Nanobody design against a Burkholderiales anti-sigma factor antagonist

The starting design was a nanobody that lay along an edge strand of its target, an anti-sigma factor antagonist from Burkholderiales. All structures and binding outcomes here came from computational prediction, and none was measured.

Target sequence: MTTTATYKAIGRLDTLNASAVEKNLLALLVDDVQSITMDLSELDFISSAGLRVLLVVAKAAKAKGGKLLVQSLKPSVFEVIKISGFDRIITVQA

Starting nanobody: DVQLVESGGGLVNPGGSLRLSCAASGRTVSDNAMGWFRQAPGKEREFVVAILSIPITLDAVSLEGRFTISRDNAKNTVYLQINSLRPEDTAVYYCASDWGSYRRRITNPNDADYWGQGTLVTVSS

Numbering runs sequentially along each chain, without an antibody scheme. The binder's CDR2 and adjoining framework paired with the target like an extra β-strand: P55, T57, D59 and V61 made backbone hydrogen bonds to target K8, T6, T4 and T2, respectively. Between them, I56 packed against target Y7, L25 and L28, and L58 against target T3 and A5. Binder I54 touched target N24, framework F47 touched target M1, and R105 in CDR3 formed a salt bridge with target D31.

Each round made replacements in the binder and compared the result with the template, the best design up to that point.

Round 1 made L52E/R103G/R105N/T107L. R105 had held the salt bridge, while L52 had grazed target L28, R103 target A27, and T107 target T3 and D32. The variant showed a large loss in predicted affinity. No reliable pose emerged. Losing the salt bridge or placing a charge near the target's leucine could have hurt, but the effects could not be separated.

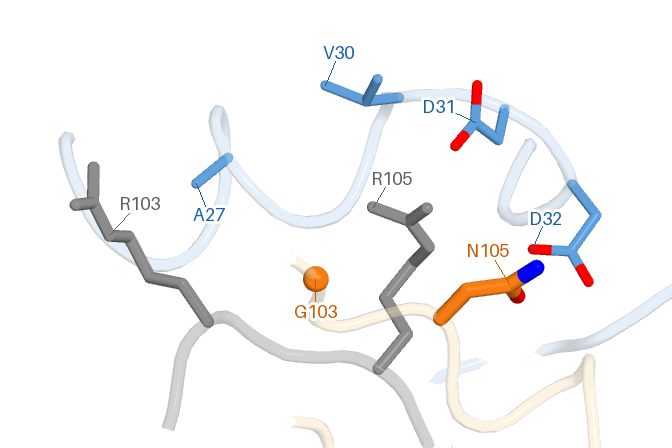
R105N and R103G overlaid on the template's pose near target A27, D31 and D32, with old side chains gray, new ones orange and target residues blue. In every panel, a dashed line is a polar contact in that particular model; only those that persist from model to model count as bonds in the text.

Round 2 tried I54L/P55L/T57D/R105S, changing the residues that met target N24, Y7 and K8, T6, and D31, respectively. Predicted affinity worsened greatly, and the binder's placement became uncertain. Aspartate favors strands less than threonine does, so T57D may have weakened the pairing, though it was not tested alone.

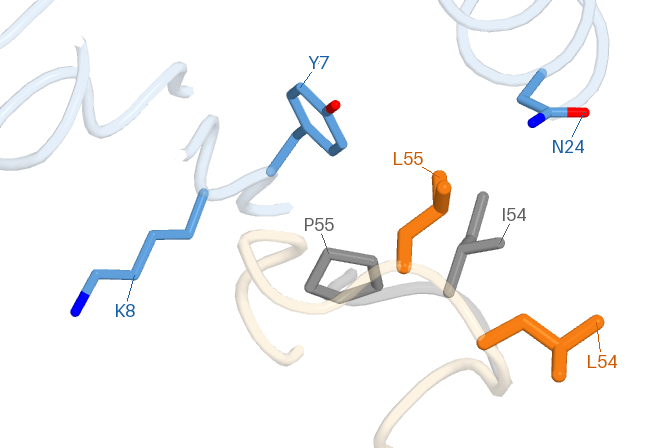
P55L and I54L overlaid on the template's pose near target Y7, K8 and N24.

Round 3 made Y102L in CDR3, where the tyrosine had no lasting target contact. The variant's modelled affinity was higher, and it became the template. Leucine made no lasting contact either, but binder I106 gained a hydrogen bond from its backbone to target D32, and T107 packed against target M1. The smaller side chain perhaps let the loop settle differently.

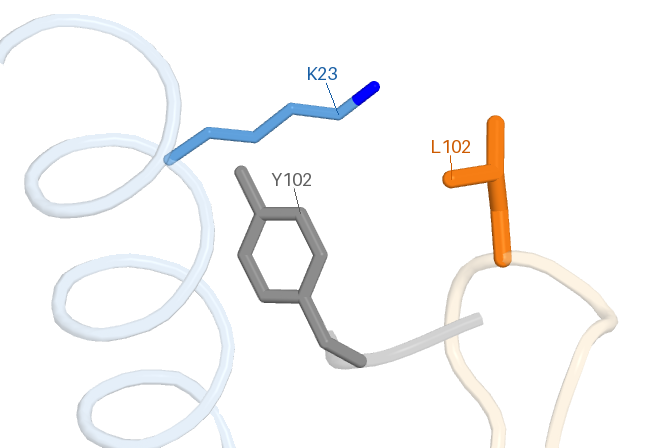
Y102L near target K23, with the earlier binder overlaid on the variant's pose.

Round 4 combined I56L/D59Y/R103N/R105N. I56 had nestled against target Y7, L25 and L28, D59 had paired with target T4, and both arginines had touched target D31, R103 only lightly. The prediction was a large loss in affinity, with no dependable pose. Disturbing the strand while removing positive charge near an aspartate may have cost too much.

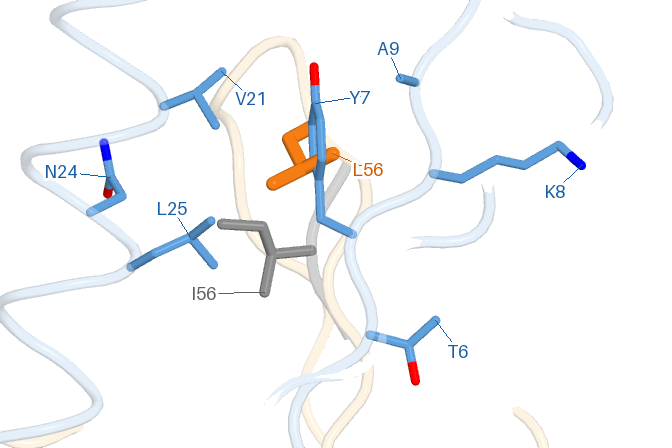
I56L overlaid on the template's pose near target Y7, N24 and L25.

Round 5 made D59N, at the CDR2 residue whose backbone bonded to target T4. Computed affinity worsened. That bond survived, but binder I106 lost its bond to target D32 and T107 its packing on target T3. Since asparagine is nearly the same shape as aspartate, the negative charge may have mattered indirectly.

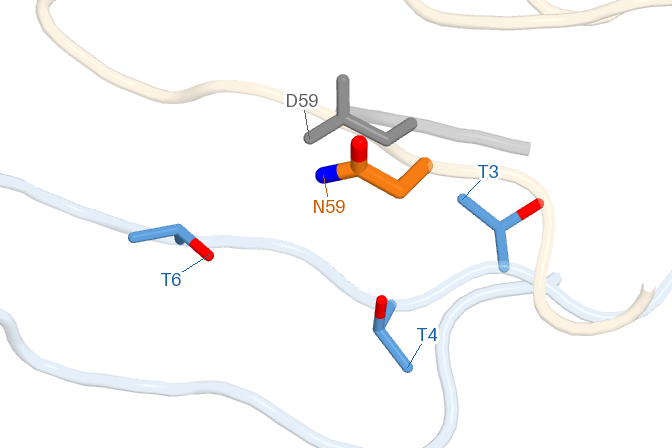
D59N beside target T3, T4 and T6.

Round 6 tested D59Y at the same partner of target T4. Affinity was expected to be lower than the template's. Again the strand bond held while CDR3 loosened, with I106 releasing target D32 and T107 leaving target M1. Two very different neutral residues thus suggested a role for the carboxylate, although the contacts did not reveal it.

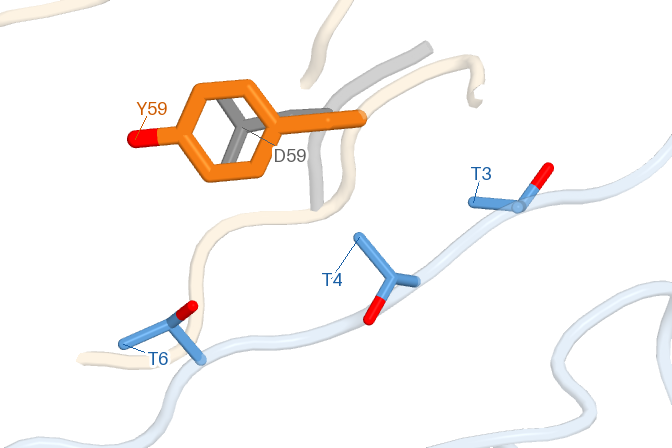
D59Y beside target T3, T4 and T6.

Round 7 made L58T/D59K/R105T/I106W. L58 had rested on target A5 and L28, D59 had bonded to target T4, and R105 and I106 had met target D31 and D32. The variant showed a large predicted loss in affinity and no settled pose. The charge reversal at 59 and reduced hydrophobic surface at 58 were plausible contributors.

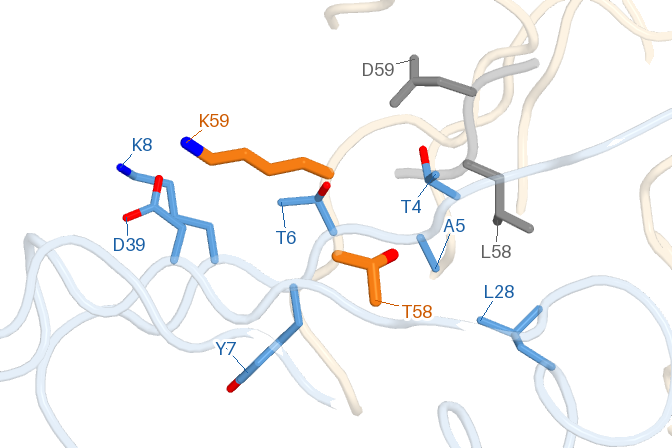
L58T and D59K overlaid on the template's pose near target T4, A5 and L28.

Round 8 made I106T, where the isoleucine's backbone had bonded to target D32. Predicted affinity worsened. Threonine kept no persistent target contact. It has the same backbone groups, so the cause was probably indirect, with a larger hydrophobic side chain perhaps supporting the loop better.

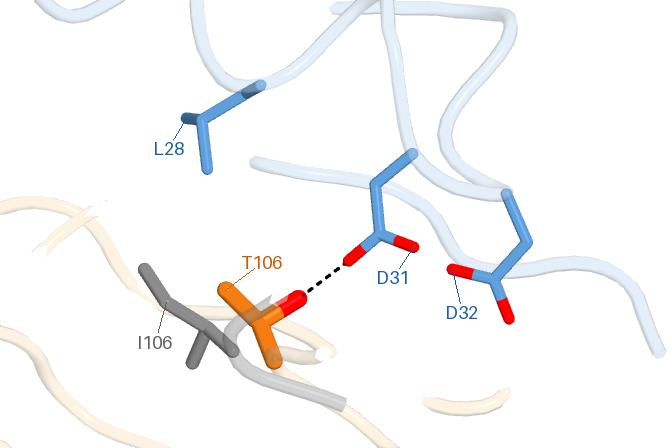
I106T near target L28, D31 and D32.

Round 9 tried L58F/D59I/I106A/T107I, replacing the residues against target A5 and L28, T4, D32, and M1 and T3, respectively. Modelled affinity was far lower, and no convincing complex formed. Losing the aspartate and shrinking residue 106 echoed earlier losses, but no single cause was isolated.

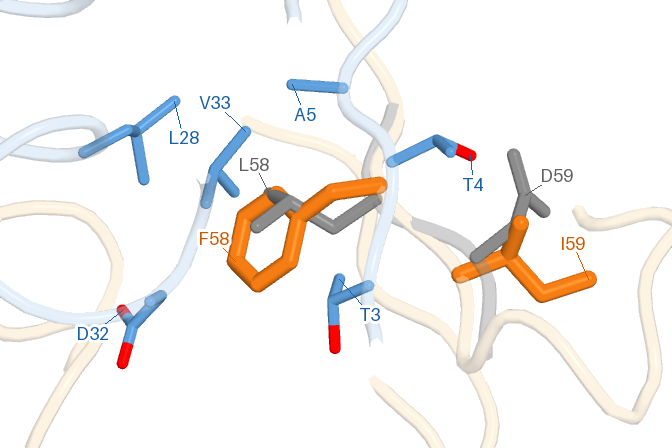
L58F and D59I overlaid on the template's pose near target T4, A5 and L28.

Round 10 made T107S in CDR3, where threonine had packed against target M1 and T3. The result was a loss in predicted affinity. Serine hydrogen-bonded to target D32, but the packing disappeared, as did the bond from binder I106. The new polar contact apparently did not make up for the missing methyl group.

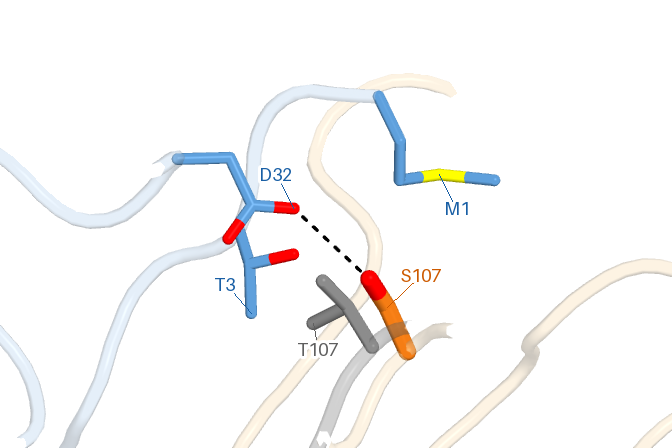
T107S near target M1, T3 and D32.

Round 11 made L58P, at the leucine lying against target A5 and L28. Computed affinity worsened sharply, with no trustworthy pose. Proline restricts the backbone and lacks an amide hydrogen, so it probably distorted the strand between the paired residues T57 and D59.

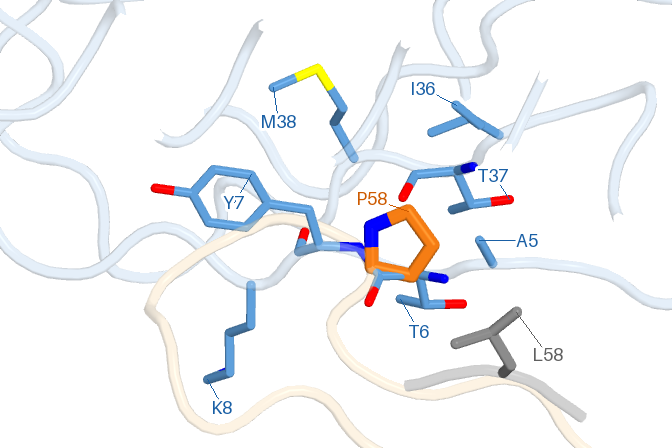
L58P overlaid on the template's pose near target A5, T6 and Y7.

Round 12 tested I54K, where isoleucine had leaned on N24 in the target's helix. Expected affinity was far lower, and the binder found no definite position. A long, charged side chain may have been hard to accommodate near the target's hydrophobic I10 and V21 and positive K8.

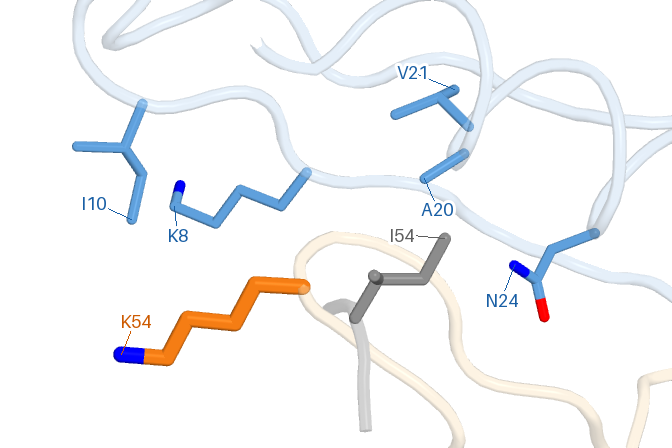
I54K overlaid on the template's pose near target K8, I10, V21 and N24.

Round 13 combined P55L/I106L/T107S/N108R. P55 had met target Y7 and K8, I106 target D32, and T107 target M1 and T3, while N108 had no regular partner. Predicted affinity was essentially unchanged, so the template stayed. L55 kept the backbone bond and packed on target K8 and I10, S107 bonded to target D32, and R108 formed a salt bridge with target D31. However, L106 made no lasting contact, and binder I54, I56 and L58 left target N24, L25 and L28, respectively. Gains and losses may have cancelled.

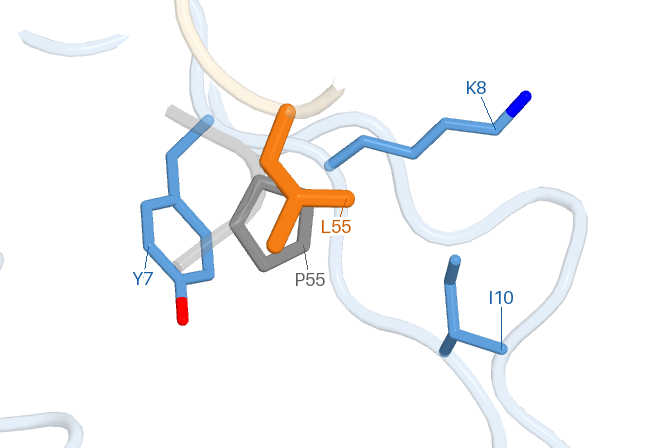
P55L beside target Y7, K8 and I10.

Round 14 made P55Q/R103G/I106L/N108R. The old residues at 55, 106 and 108 sat as before, and R103 had brushed target D31. Predicted affinity improved, and all four replacements entered the template. Q55 retained the strand pairing, packed against target Y7 and K8, and added hydrogen bonds to Y7 and the K8 backbone. Binder R105 bonded to the backbone of target L28 and packed on target V30, while R108 grazed target D31. G103 and L106 had no lasting partners, and CDR2 shed the same helix contacts as in the previous round. Glutamine's amide plausibly suited the exposed strand edge, but the credit belonged to the group.

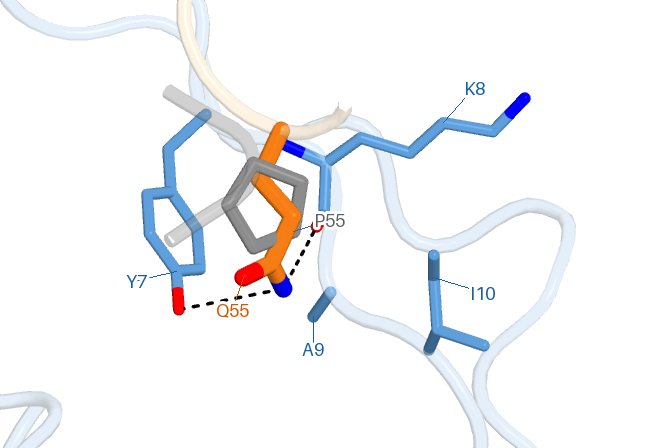
P55Q beside target Y7, K8 and I10.

Round 15 tried I56L/T57I/L58A/D59M, along the stretch that packed on target Y7, L28 and A5 and paired with target T6 and T4. Modelled affinity was far lower. Yet all four positions kept those partners. Binder F47, L52 and R105 gained packing on target T3, L28 and D31, respectively, although R105 lost its bond to target L28. The contacts explained little, but a poorer side-chain fit or the missing aspartate could have been responsible.

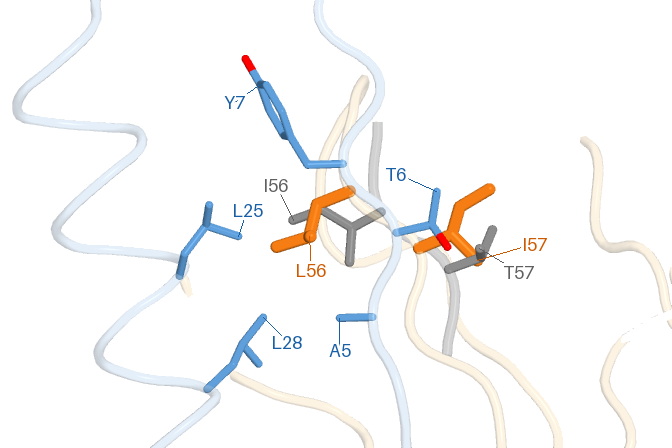
I56L and T57I near target T6, Y7 and L28.

Round 16 made L58P in the current template, where leucine packed only on target A5. A large loss in affinity was predicted, again without a credible pose. The repeated result supported the idea that the middle of this strand could not accommodate proline.

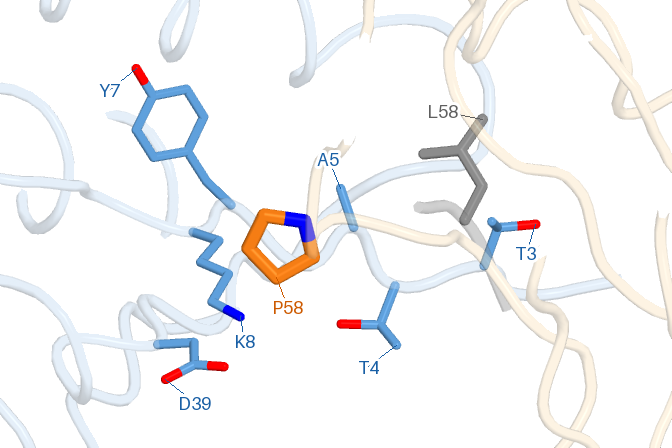
L58P overlaid on the template's pose near target T4, A5 and Y7.

Round 17 made Q55P/L58F/R105K/R108A. Q55 had bonded to target Y7 and K8, L58 had touched target A5, R105 target L28 and V30, and R108, lightly, target D31. Computed affinity worsened greatly, and the pose was unresolved. Proline at 55 had been tolerated in earlier templates, so crowding at 58 or the loss of both arginines may have contributed.

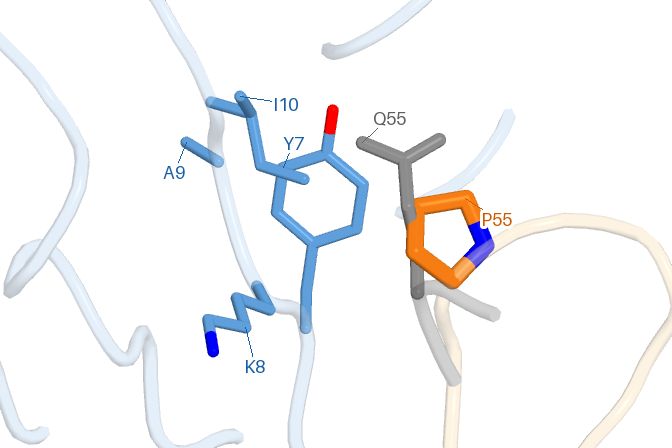
Q55P near target Y7, K8 and I10.

Round 18 combined I54P in CDR2 with D98T/D111E/A112Y in CDR3, all at positions without lasting target contacts. Predicted affinity was far higher, and the variant became the template. The new residues had no lasting contacts either. Instead, binder L102 packed against target N24 and L28, and G103 formed a backbone hydrogen bond with target A27. Binder V61 lost packing on target T4, and R105 left target L28 and V30. Together, the replacements probably reshaped the loops so that CDR3 reached the helix.

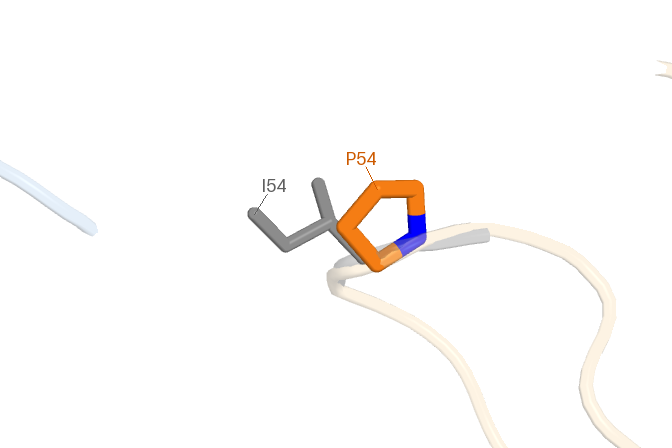
I54P, with no target residue close enough to be drawn.

Round 19 made Q55D/T57L/D59G/G103E, at residues whose backbones bonded to target K8, T6, T4 and A27, respectively. The variant showed a large loss in predicted affinity and had no reliable pose. Glycine at 59 may have loosened the strand, and glutamate at 103 may have hindered the approach to the helix.

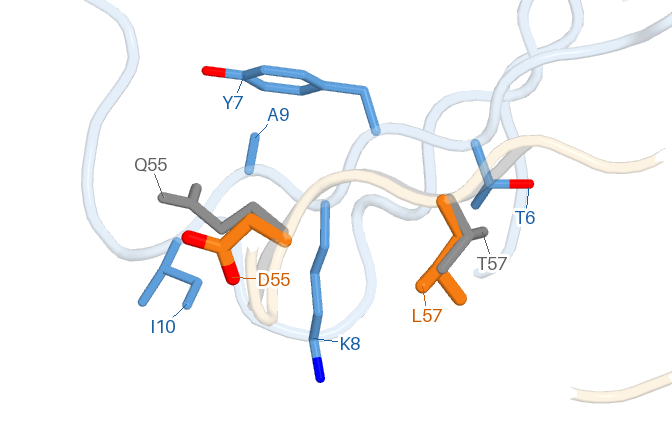
Q55D and T57L overlaid on the template's pose near target T6, Y7 and K8.

The best design overall came from round 18 and carried I54P/P55Q/D98T/Y102L/R103G/I106L/N108R/D111E/A112Y. Its interface was confidently modelled, and its predicted affinity was far above that of the starting design.

Final nanobody: DVQLVESGGGLVNPGGSLRLSCAASGRTVSDNAMGWFRQAPGKEREFVVAILSPQITLDAVSLEGRFTISRDNAKNTVYLQINSLRPEDTAVYYCASTWGSLGRRLTRPNEYDYWGQGTLVTVSS

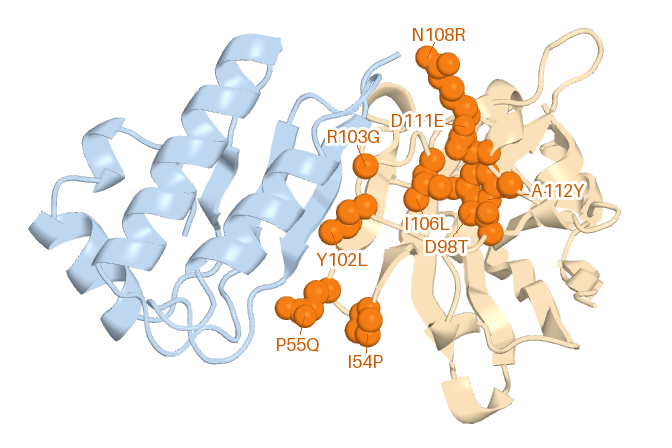
The final complex, with the target pale blue, the binder pale orange and side chains that differ from the start shown as orange spheres.

The predictions favored a binder that extended the target's sheet, with Q55, T57, D59 and V61 pairing with target K8, T6, T4 and T2. Between these, aliphatic I56 covered target Y7 and L28, and L58 covered target A5. Side chains mattered even where the contact was through the backbone: aspartate was preferred at 59, and glutamine at 55 arrived as part of a favorable group.

In CDR3, the favored arrangement put hydrophobic L102 against target N24 and L28, small G103 beside target A27, and arginines at 105 and 108 near acidic target D31, with R108 making the salt bridge. T107 both packed against target T3 and D32 and hydrogen-bonded to D32. Residues outside the interface also seemed to count, probably by shaping the loops. The predictions argued against proline at 58, lysine at 54, asparagine or tyrosine at 59, threonine at 106, serine alone at 107, and replacing several residues of the paired strand at once.